Designing a minibinder for the Tir chaperone family protein CesT

Target, a CesT protein from Burkholderiales (possibly a single domain): MGTQKFASVLKEFSQLVGFEEFDALAKGAKLKIDDYVVSFIPGAGDDEDNLRVYVDLGPLVGDAAEGLRTLMELNFMLSAAGRLVVCTHPTTHNVFLIFRYALDQNASGQALLDTTLRSISELGYEVQTLAA

Starting binder: DEVPEEFRGVKLDTLEEAREAFEELLERLGDGEDAFFMLLRVARENGEQTKEVVKRIMDVYRDYLMQ

The two are predicted to dock like this:
Amino acid sequence: MGTQKFASVLKEFSQLVGFEEFDALAKGAKLKIDDYVVSFIPGAGDDEDNLRVYVDLGPLVGDAAEGLRTLMELNFMLSAAGRLVVCTHPTTHNVFLIFRYALDQNASGQALLDTTLRSISELGYEVQTLAA
Amino acid sequence: DEVPEEFRGVKLDTLEEAREAFEELLERLGDGEDAFFMLLRVARENGEQTKEVVKRIMDVYRDYLMQ
């Protein structure tokens, strides 16, 4: 189910959002959805039945120490469900929201879009607020 | 998942207000994490999404998880 399912799901996704270069998207190209920059990375090895969605929420602005502590506390509260991870990119230091999407028999481009938008709607704005 | 109508305009200015709203959502939704996410959405759609309000909602959910 791994690499071939990843490509087919992303092809459907790219068609739904009107992104003509699905090959680039499958190789990690960035896509802007509203004010968010999103990319899709296939899982490897034991995780090959998943893809990871990376949502770039922008820089951590206000007090860095307080912002990072709050984001780490949020991760603790979210860890039981394991749905979402909040972190900073090791190079750019931007705040990211990361989650996995299962590439099972029910996976589709529409379902991926719906899940991505729901995850952004659930936490994206709140994380940006905490990072400000 | 739309904000329930009775929560439009709900005030979340104090810990007690946030806790009451969370408990009501918890009872309605039957799941603490769902109630947590919905309460965050309530704050955002009511125009009350400040760092203080978000952290207050996090405090309420943390207390719930630690019971």

Every structure and binding outcome here is a computed prediction, not a measurement.

Q: Would ordering Glu33His/Arg44Tyr/Met58Gln give me a better predicted binder than the starting design?

A: No, a worse one. The variant removes two charges from the binder's second helix and makes a greasy position in its third helix polar. Neither design can be placed reliably on the target, so contacts offer no explanation. The starting design remains the reference, meaning the best design so far, on which each variant is built.

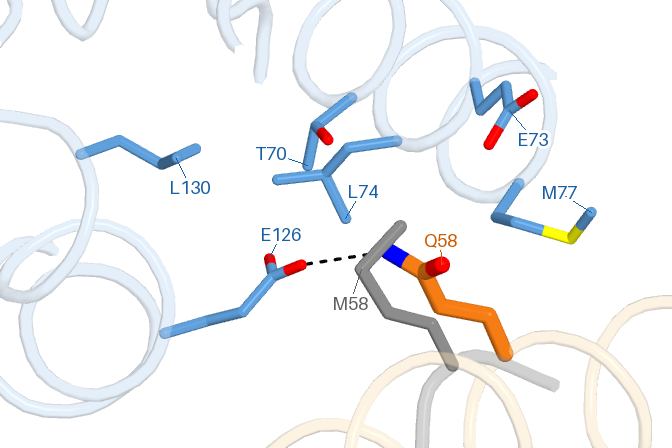
Met58Gln near target Thr70, Glu73, Leu74 and Met77, with the old side chain gray, the new one orange and target residues blue. The close-ups each come from a single predicted structure, whose polar contacts are dashed; the text goes by what most predictions agree on, which may be fewer bonds.

Q: Could Leu40Lys give the binder a tighter modelled hold on the target?

A: No, a looser hold. This swap puts a positive charge in place of a hydrophobic side chain in the second helix. The binder's position is uncertain before and after, so the loss cannot be traced to any contact. The reference is unchanged.

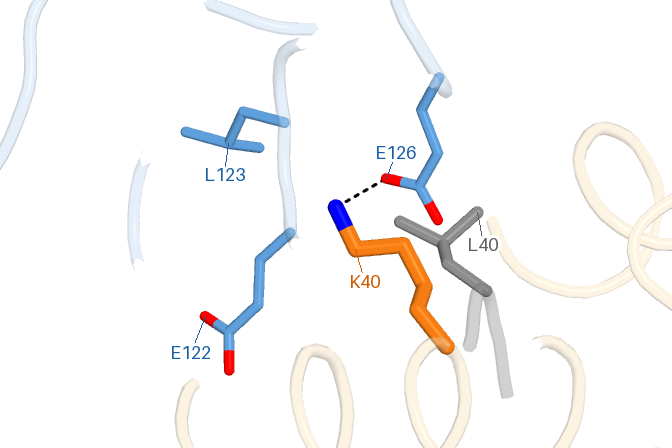
Leu40Lys near target Glu122, Leu123 and Glu126.

Q: Does Asp1Glu/Leu40Phe/Arg62Phe reduce predicted binding to the target?

A: No, it increases it, and the variant becomes the reference. The binder now takes up a well-defined position. Its Phe40, in the second helix, rests against target Leu123 and Glu126, while its Phe62, in the third, meets target Phe76 and Met77. Glu1, at the binder's tip, makes no lasting contact. The two rings plausibly help by covering nonpolar surface, though no swap is tested alone.

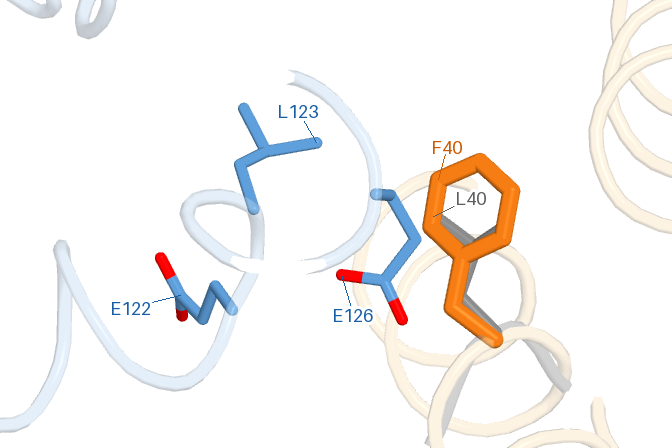
Leu40Phe beside target Glu122, Leu123 and Glu126.

Q: If Glu33Asp/Arg44Gln/Val54Phe were the only difference from the reference, would predicted binding remain the same?

A: No, it would decrease sharply. In the reference, binder Glu33 and Arg44 form salt bridges with target Arg83 and Glu126, respectively, and binder Val54, in the third helix, touches target Glu126 and Leu130. The variant has no dependable placement. A shorter acid, a lost charge and a bulky ring could each be responsible.

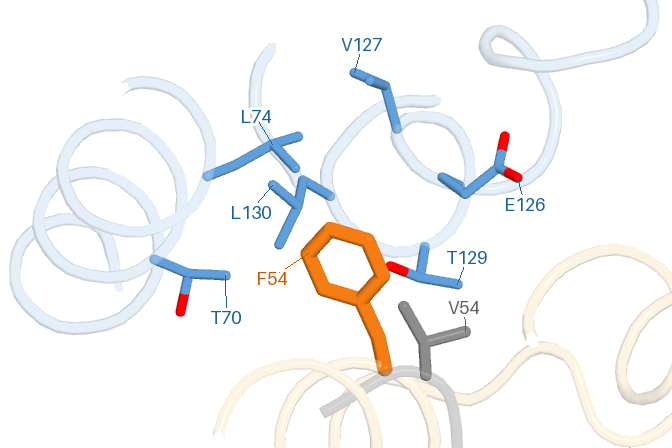
Val54Phe among target Thr70, Leu74, Glu126, Thr129 and Leu130.

Q: Would ordering Phe37His/Arg44Asn give me a better predicted binder than I have now?

A: No, a far worse one, with no clear binding position. Binder Phe37, in the second helix, ordinarily nestles among target Leu78, Leu84, Glu122 and Leu123, a mostly greasy setting for polar histidine. Besides its salt bridge, binder Arg44 lies against target Tyr125 and hydrogen bonds to the backbone of target Ser121. Short, neutral asparagine probably cannot do all this, but the two effects are not separable.

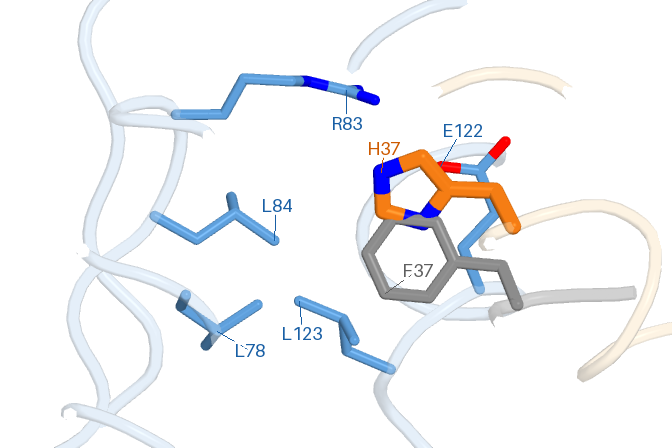
Phe37His among target Leu78, Leu84, Glu122 and Leu123.

Q: Could Lys55Arg/Phe62Ala/Met66Leu give the binder a tighter modelled hold?

A: No, a looser hold. All three swaps lie in the third helix. Binder Lys55 pairs with target Glu66 and touches target Thr70; arginine pairs with target Glu73 instead and hydrogen bonds to Thr70. Binder Leu66 keeps methionine's contact with target Phe76. Binder Ala62, however, loses Phe76 and only grazes target Met77, making the missing ring the likeliest, though unproven, cause.

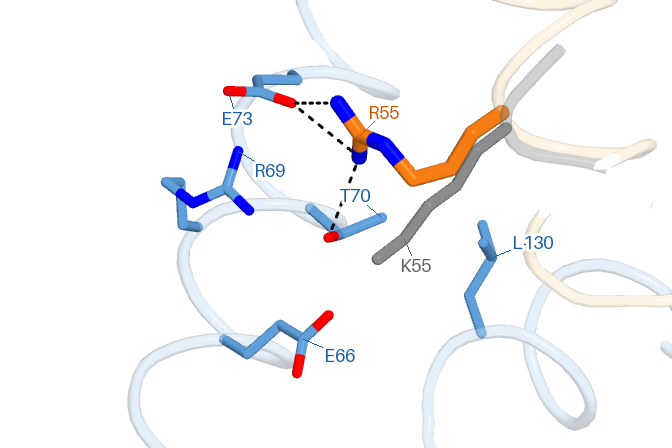
Lys55Arg near target Glu66, Thr70 and Glu73.

Q: Does Phe37Trp/Leu65Ala reduce predicted binding?

A: Yes, it reduces it greatly, and the model no longer settles on a position. Tryptophan may be too large for the leucine-lined site that holds binder Phe37. Alanine may be too short to cover target Met77 as binder Leu65 does from the third helix. Either or both could matter.

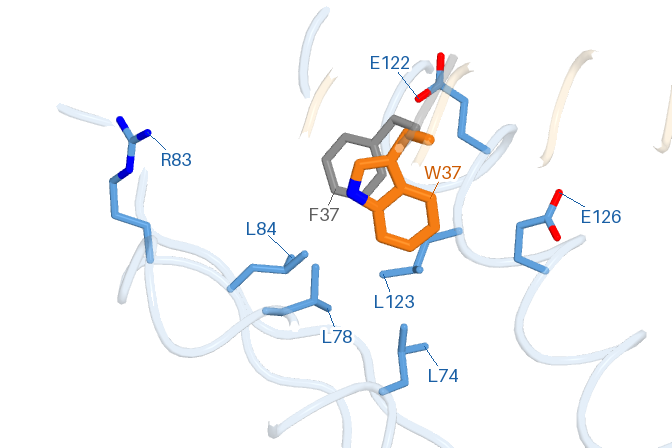
Phe37Trp among target Leu78, Leu84, Glu122 and Leu123.

Q: If Lys51Phe/Val54Ser/Tyr61Trp were the only difference from the reference, would predicted binding remain the same?

A: No, it would fall steeply, leaving the binder's placement in doubt. In the reference's third helix, Lys51 lies along target Leu130 and hydrogen bonds to the backbone of target Ala132, Val54 also touches Leu130, and Tyr61 meets target Met77. Phenylalanine has no side-chain hydrogen bond donor, serine offers little nonpolar surface and tryptophan needs more room. Any of these might contribute.

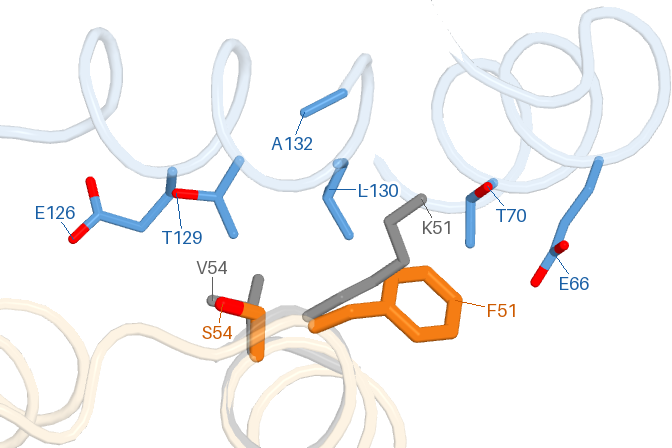
Lys51Phe and Val54Ser, overlaid on the reference's pose, near target Glu126, Thr129, Leu130 and Ala132.

Q: Would ordering Glu20Ala/Val54Ile give me a better predicted binder than I have now?

A: Yes, a far better one, and both swaps enter the reference. Binder Ile54 keeps valine's contacts with target Glu126 and Leu130 and also reaches target Thr129. Binder Gln49, in the preceding loop, gives up touching Glu126 and gains a backbone hydrogen bond to target Tyr125. Position 20, in the binder's first helix, makes no consistent contact in either form. Isoleucine's extra carbon probably improves the fit, although Glu20Ala may help indirectly.

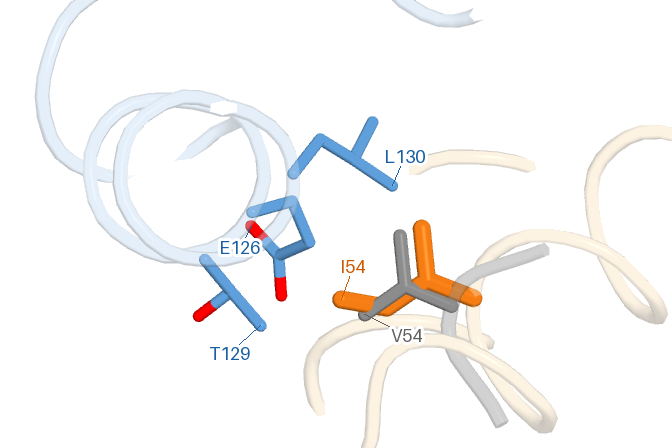
Val54Ile beside target Glu126, Thr129 and Leu130.

Q: Could Arg41Lys give the binder a tighter modelled hold?

A: No, the hold stays similar, and the reference keeps Arg41. From the second helix, either side chain merely brushes target Ser121. Exchanging one long positive residue for another seems to matter little at this edge of the interface.

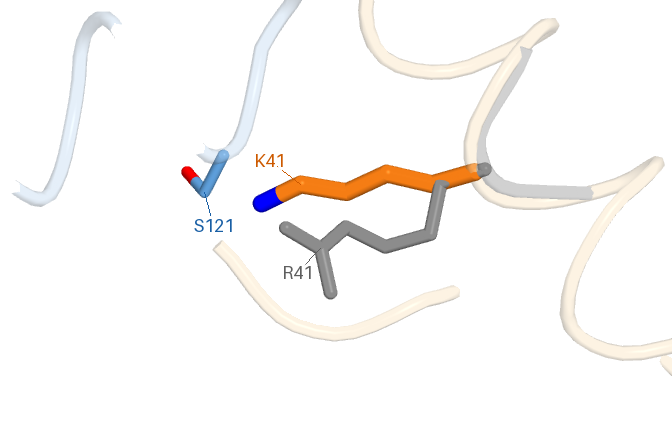
Arg41Lys beside target Ser121.

Q: Does Glu33Asp reduce predicted binding?

A: Yes, by a large margin. The salt bridge with target Arg83 disappears, and binder Asp33 sits against target Ala81 instead. Its neighbours change too: binder Phe36 loses target Leu74, and binder Phe37 trades target Leu84 for Ala81. The charge is the same, so the likely problem is reach, aspartate being one carbon shorter. This swap may also account for some of the earlier loss with Glu33Asp/Arg44Gln/Val54Phe.

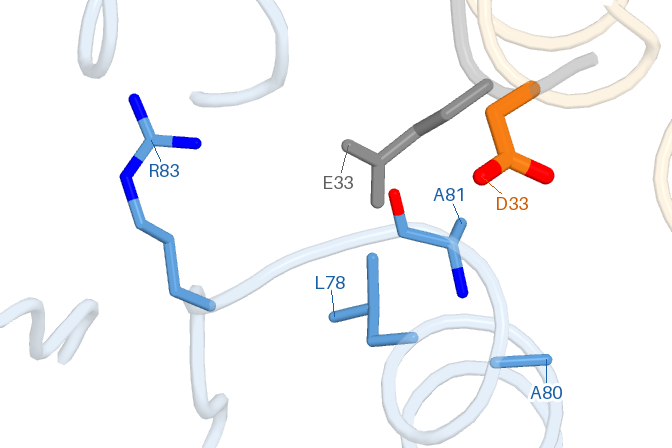
Glu33Asp near target Ala81 and Arg83.

Q: If Phe37Tyr were the only difference from the reference, would predicted binding remain the same?

A: No, it would decrease. Binder Tyr37 still meets target Leu78, Glu122 and Leu123, but no longer Leu84. Only a hydroxyl has been added, which suggests that this site disfavors extra polarity or bulk. The histidine and tryptophan variants fit that reading.

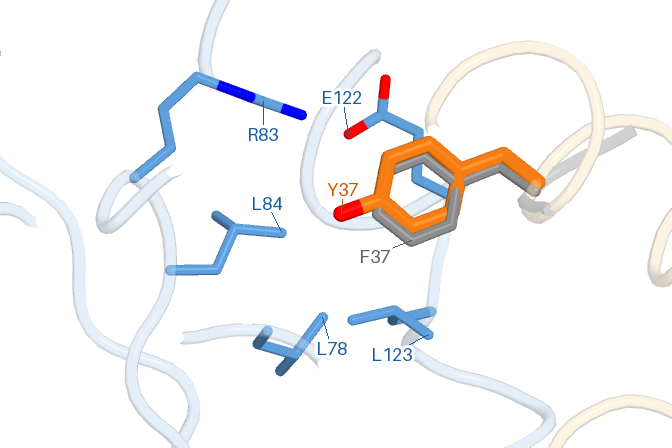
Phe37Tyr among target Leu78, Leu84, Glu122 and Leu123.

Q: Would ordering Glu33Asp/Phe36Tyr/Arg41Ile give me a better predicted binder than I have now?

A: No, a much worse one, whose position cannot be pinned down. Binder Phe36, in the second helix, normally covers target Leu74 and Met77, where a hydroxyl could be awkward to bury. Binder Arg41 has little contact to lose. Since Glu33Asp is very costly alone, this variant says little about the other two swaps.

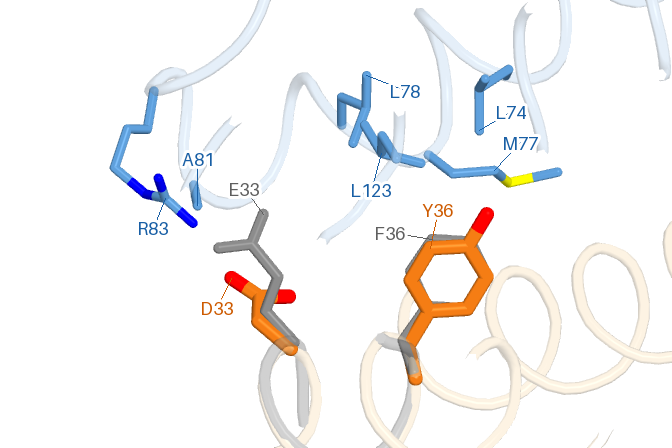
Phe36Tyr and Glu33Asp, overlaid on the reference's pose, near target Leu74, Met77, Ala81 and Arg83.

Q: Could Phe36Val/Phe40Leu/Arg41Val give the binder a tighter modelled hold?

A: No, a far looser hold, with no trustworthy placement. The variant shrinks both the ring over target Leu74 and Met77 and the ring against target Leu123 and Glu126. Smaller side chains may leave gaps, and valine is also a poor helix former. The loss belongs to the three swaps as a group.

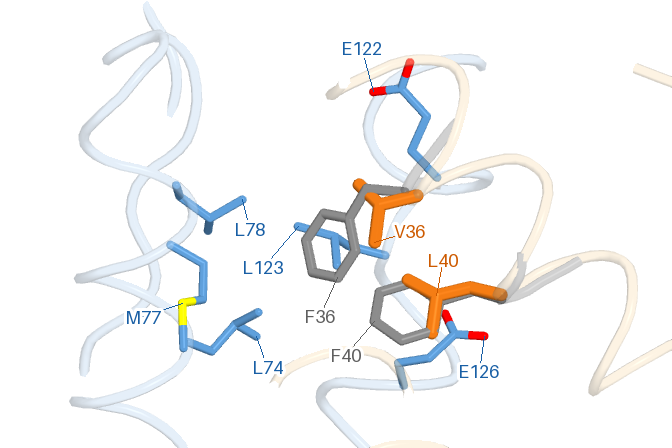
Phe40Leu and Phe36Val, overlaid on the reference's pose, near target Leu74, Met77, Leu123 and Glu126.

Q: Does Arg44Leu/Leu65Trp reduce predicted binding?

A: Yes, severely, and the binding position becomes uncertain. Leucine can supply neither binder Arg44's salt bridge to target Glu126 nor its hydrogen bond to target Ser121. Binder Leu65 now rests against target Met77 and Ala80, where tryptophan may be too bulky. Every replacement of Arg44 has fared poorly, but always alongside other swaps.

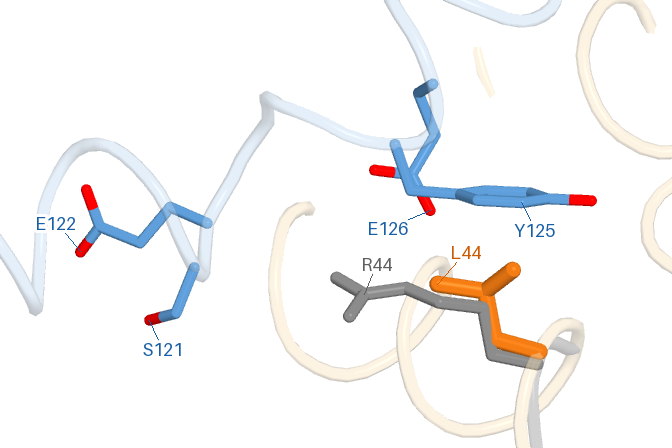
Arg44Leu, overlaid on the reference's pose, near target Ser121, Tyr125 and Glu126.

Q: If Gln49Gly were the only difference from the reference, would predicted binding remain the same?

A: No, it would increase, so this variant becomes the reference. Binder Gly49 keeps the backbone hydrogen bond to target Tyr125 while giving up the packing that glutamine made there. The contacts do not explain the gain. Perhaps glycine, which tolerates unusual backbone angles, eases the turn between the second and third helices.

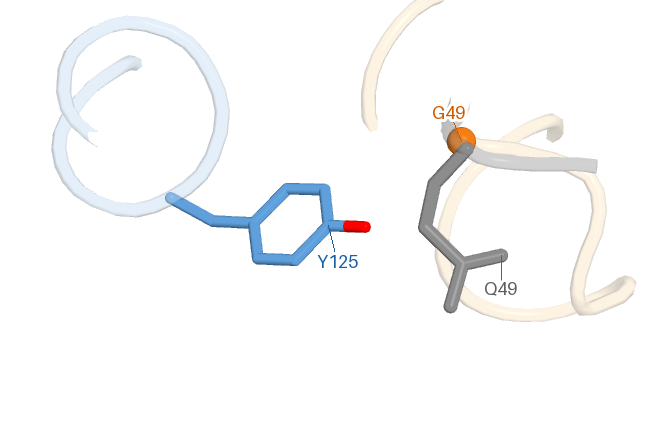
Gln49Gly beside target Tyr125.

Q: Would ordering Tyr61Phe/Phe62Lys/Leu65Tyr give me a better predicted binder than I have now?

A: No, a far worse one. Binder Phe61 still touches target Met77, as does binder Lys62, but the lysine loses target Phe76. Binder Tyr65 keeps neither of leucine's partners, target Met77 and Ala80. In the second helix, Glu33 exchanges its salt bridge for contact with Ala80, while Phe36 and Phe37 lose target Leu74 and Leu84, respectively. Together, the swaps appear to unseat both helices.

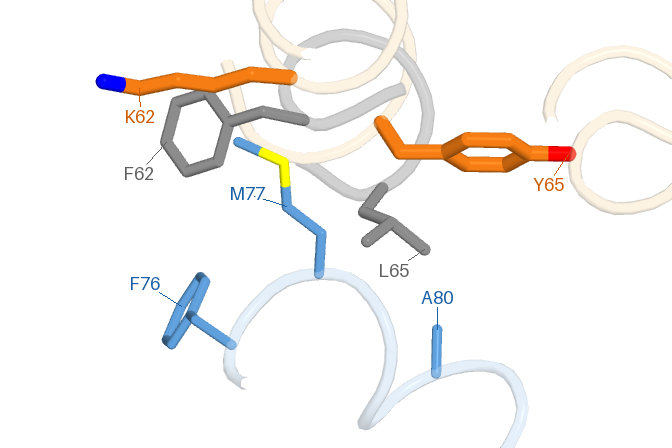
Phe62Lys and Leu65Tyr near target Phe76, Met77 and Ala80.

Q: Could Arg8Lys/Asp13Ala give the binder a tighter modelled hold?

A: No, the hold stays about the same, and the reference stands. Both positions lie in the loop before the binder's first helix, and neither engages the target consistently before or after, which probably explains the lack of effect.

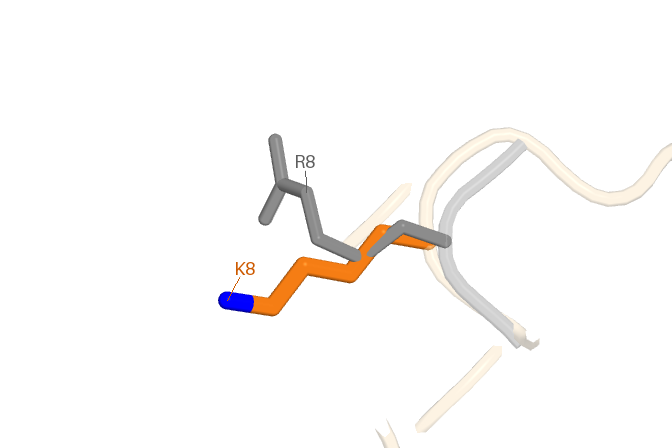
Arg8Lys, with no target residue close enough to draw.

Q: Does Phe37Leu/Thr50Ser reduce predicted binding?

A: Yes, it reduces it, and neither swap is kept. Binder Leu37 retains target Glu122 and Leu123 but loses Leu78 and Leu84. Elsewhere, binder Phe40 picks up target Leu74 and binder Leu65 leaves target Ala80. At binder loop position 50, threonine and serine alike only skim target Thr129. The likelier cause is that leucine underfills the site at 37, though it is not tested alone.

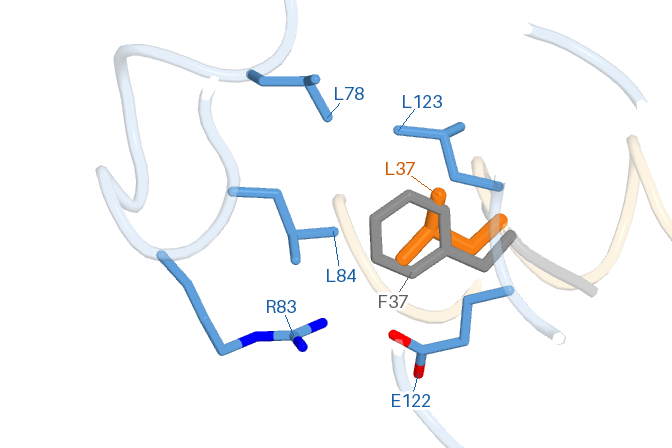
Phe37Leu among target Leu78, Leu84, Glu122 and Leu123.

The best design overall carries Asp1Glu/Glu20Ala/Leu40Phe/Gln49Gly/Val54Ile/Arg62Phe. It is predicted to bind far better than the start, through a confidently modelled interface.

Final binder: EEVPEEFRGVKLDTLEEARAAFEELLERLGDGEDAFFMLFRVARENGEGTKEVIKRIMDVYFDYLMQ

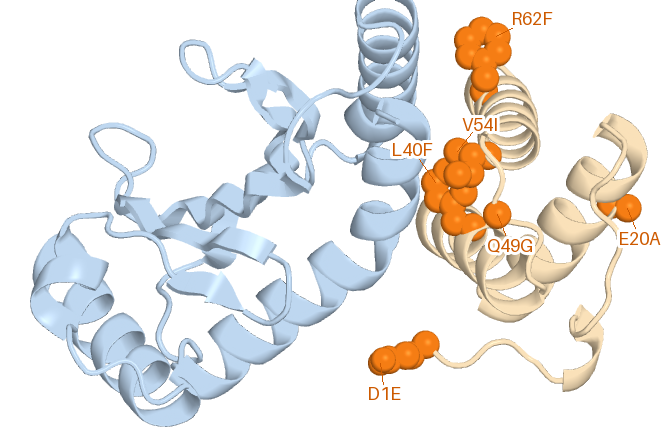
The final complex, with the target pale blue, the binder pale orange and side chains that differ from the start as orange spheres.

For this target, the predictions favor a hydrophobic face built from the binder's second and third helices. In the second, they favor phenylalanine at 36 over target Leu74 and Met77, at 37 among target Leu78, Leu84 and Leu123, and at 40 against target Leu123 and Glu126. In the third, they favor medium-sized, branched isoleucine at 54 near target Thr129 and Leu130, phenylalanine at 62 against target Phe76 and Met77, and leucine at 65 by target Met77 and Ala80. Binder Met58, Tyr61 and Met66 complete the face, touching target Leu74, Met77 and Phe76, respectively.

Around this core, the predictions favor long charged side chains: binder Glu33 for target Arg83, Arg44 for target Glu126, Lys55 for target Glu66, and Lys51 for the backbone of target Ala132. They also favor glycine at binder position 49, whose backbone bonds to target Tyr125.

They argue against shortening Glu33 or making Phe37 more polar, and, less directly, against resizing Phe37, removing the other phenylalanine rings, neutralizing Arg44, or putting a bulky or polar residue at 54 or a very small or aromatic one at 65. Single swaps support the preferences at 33, 37 and 49, while the rest are inferred from contacts and combined swaps.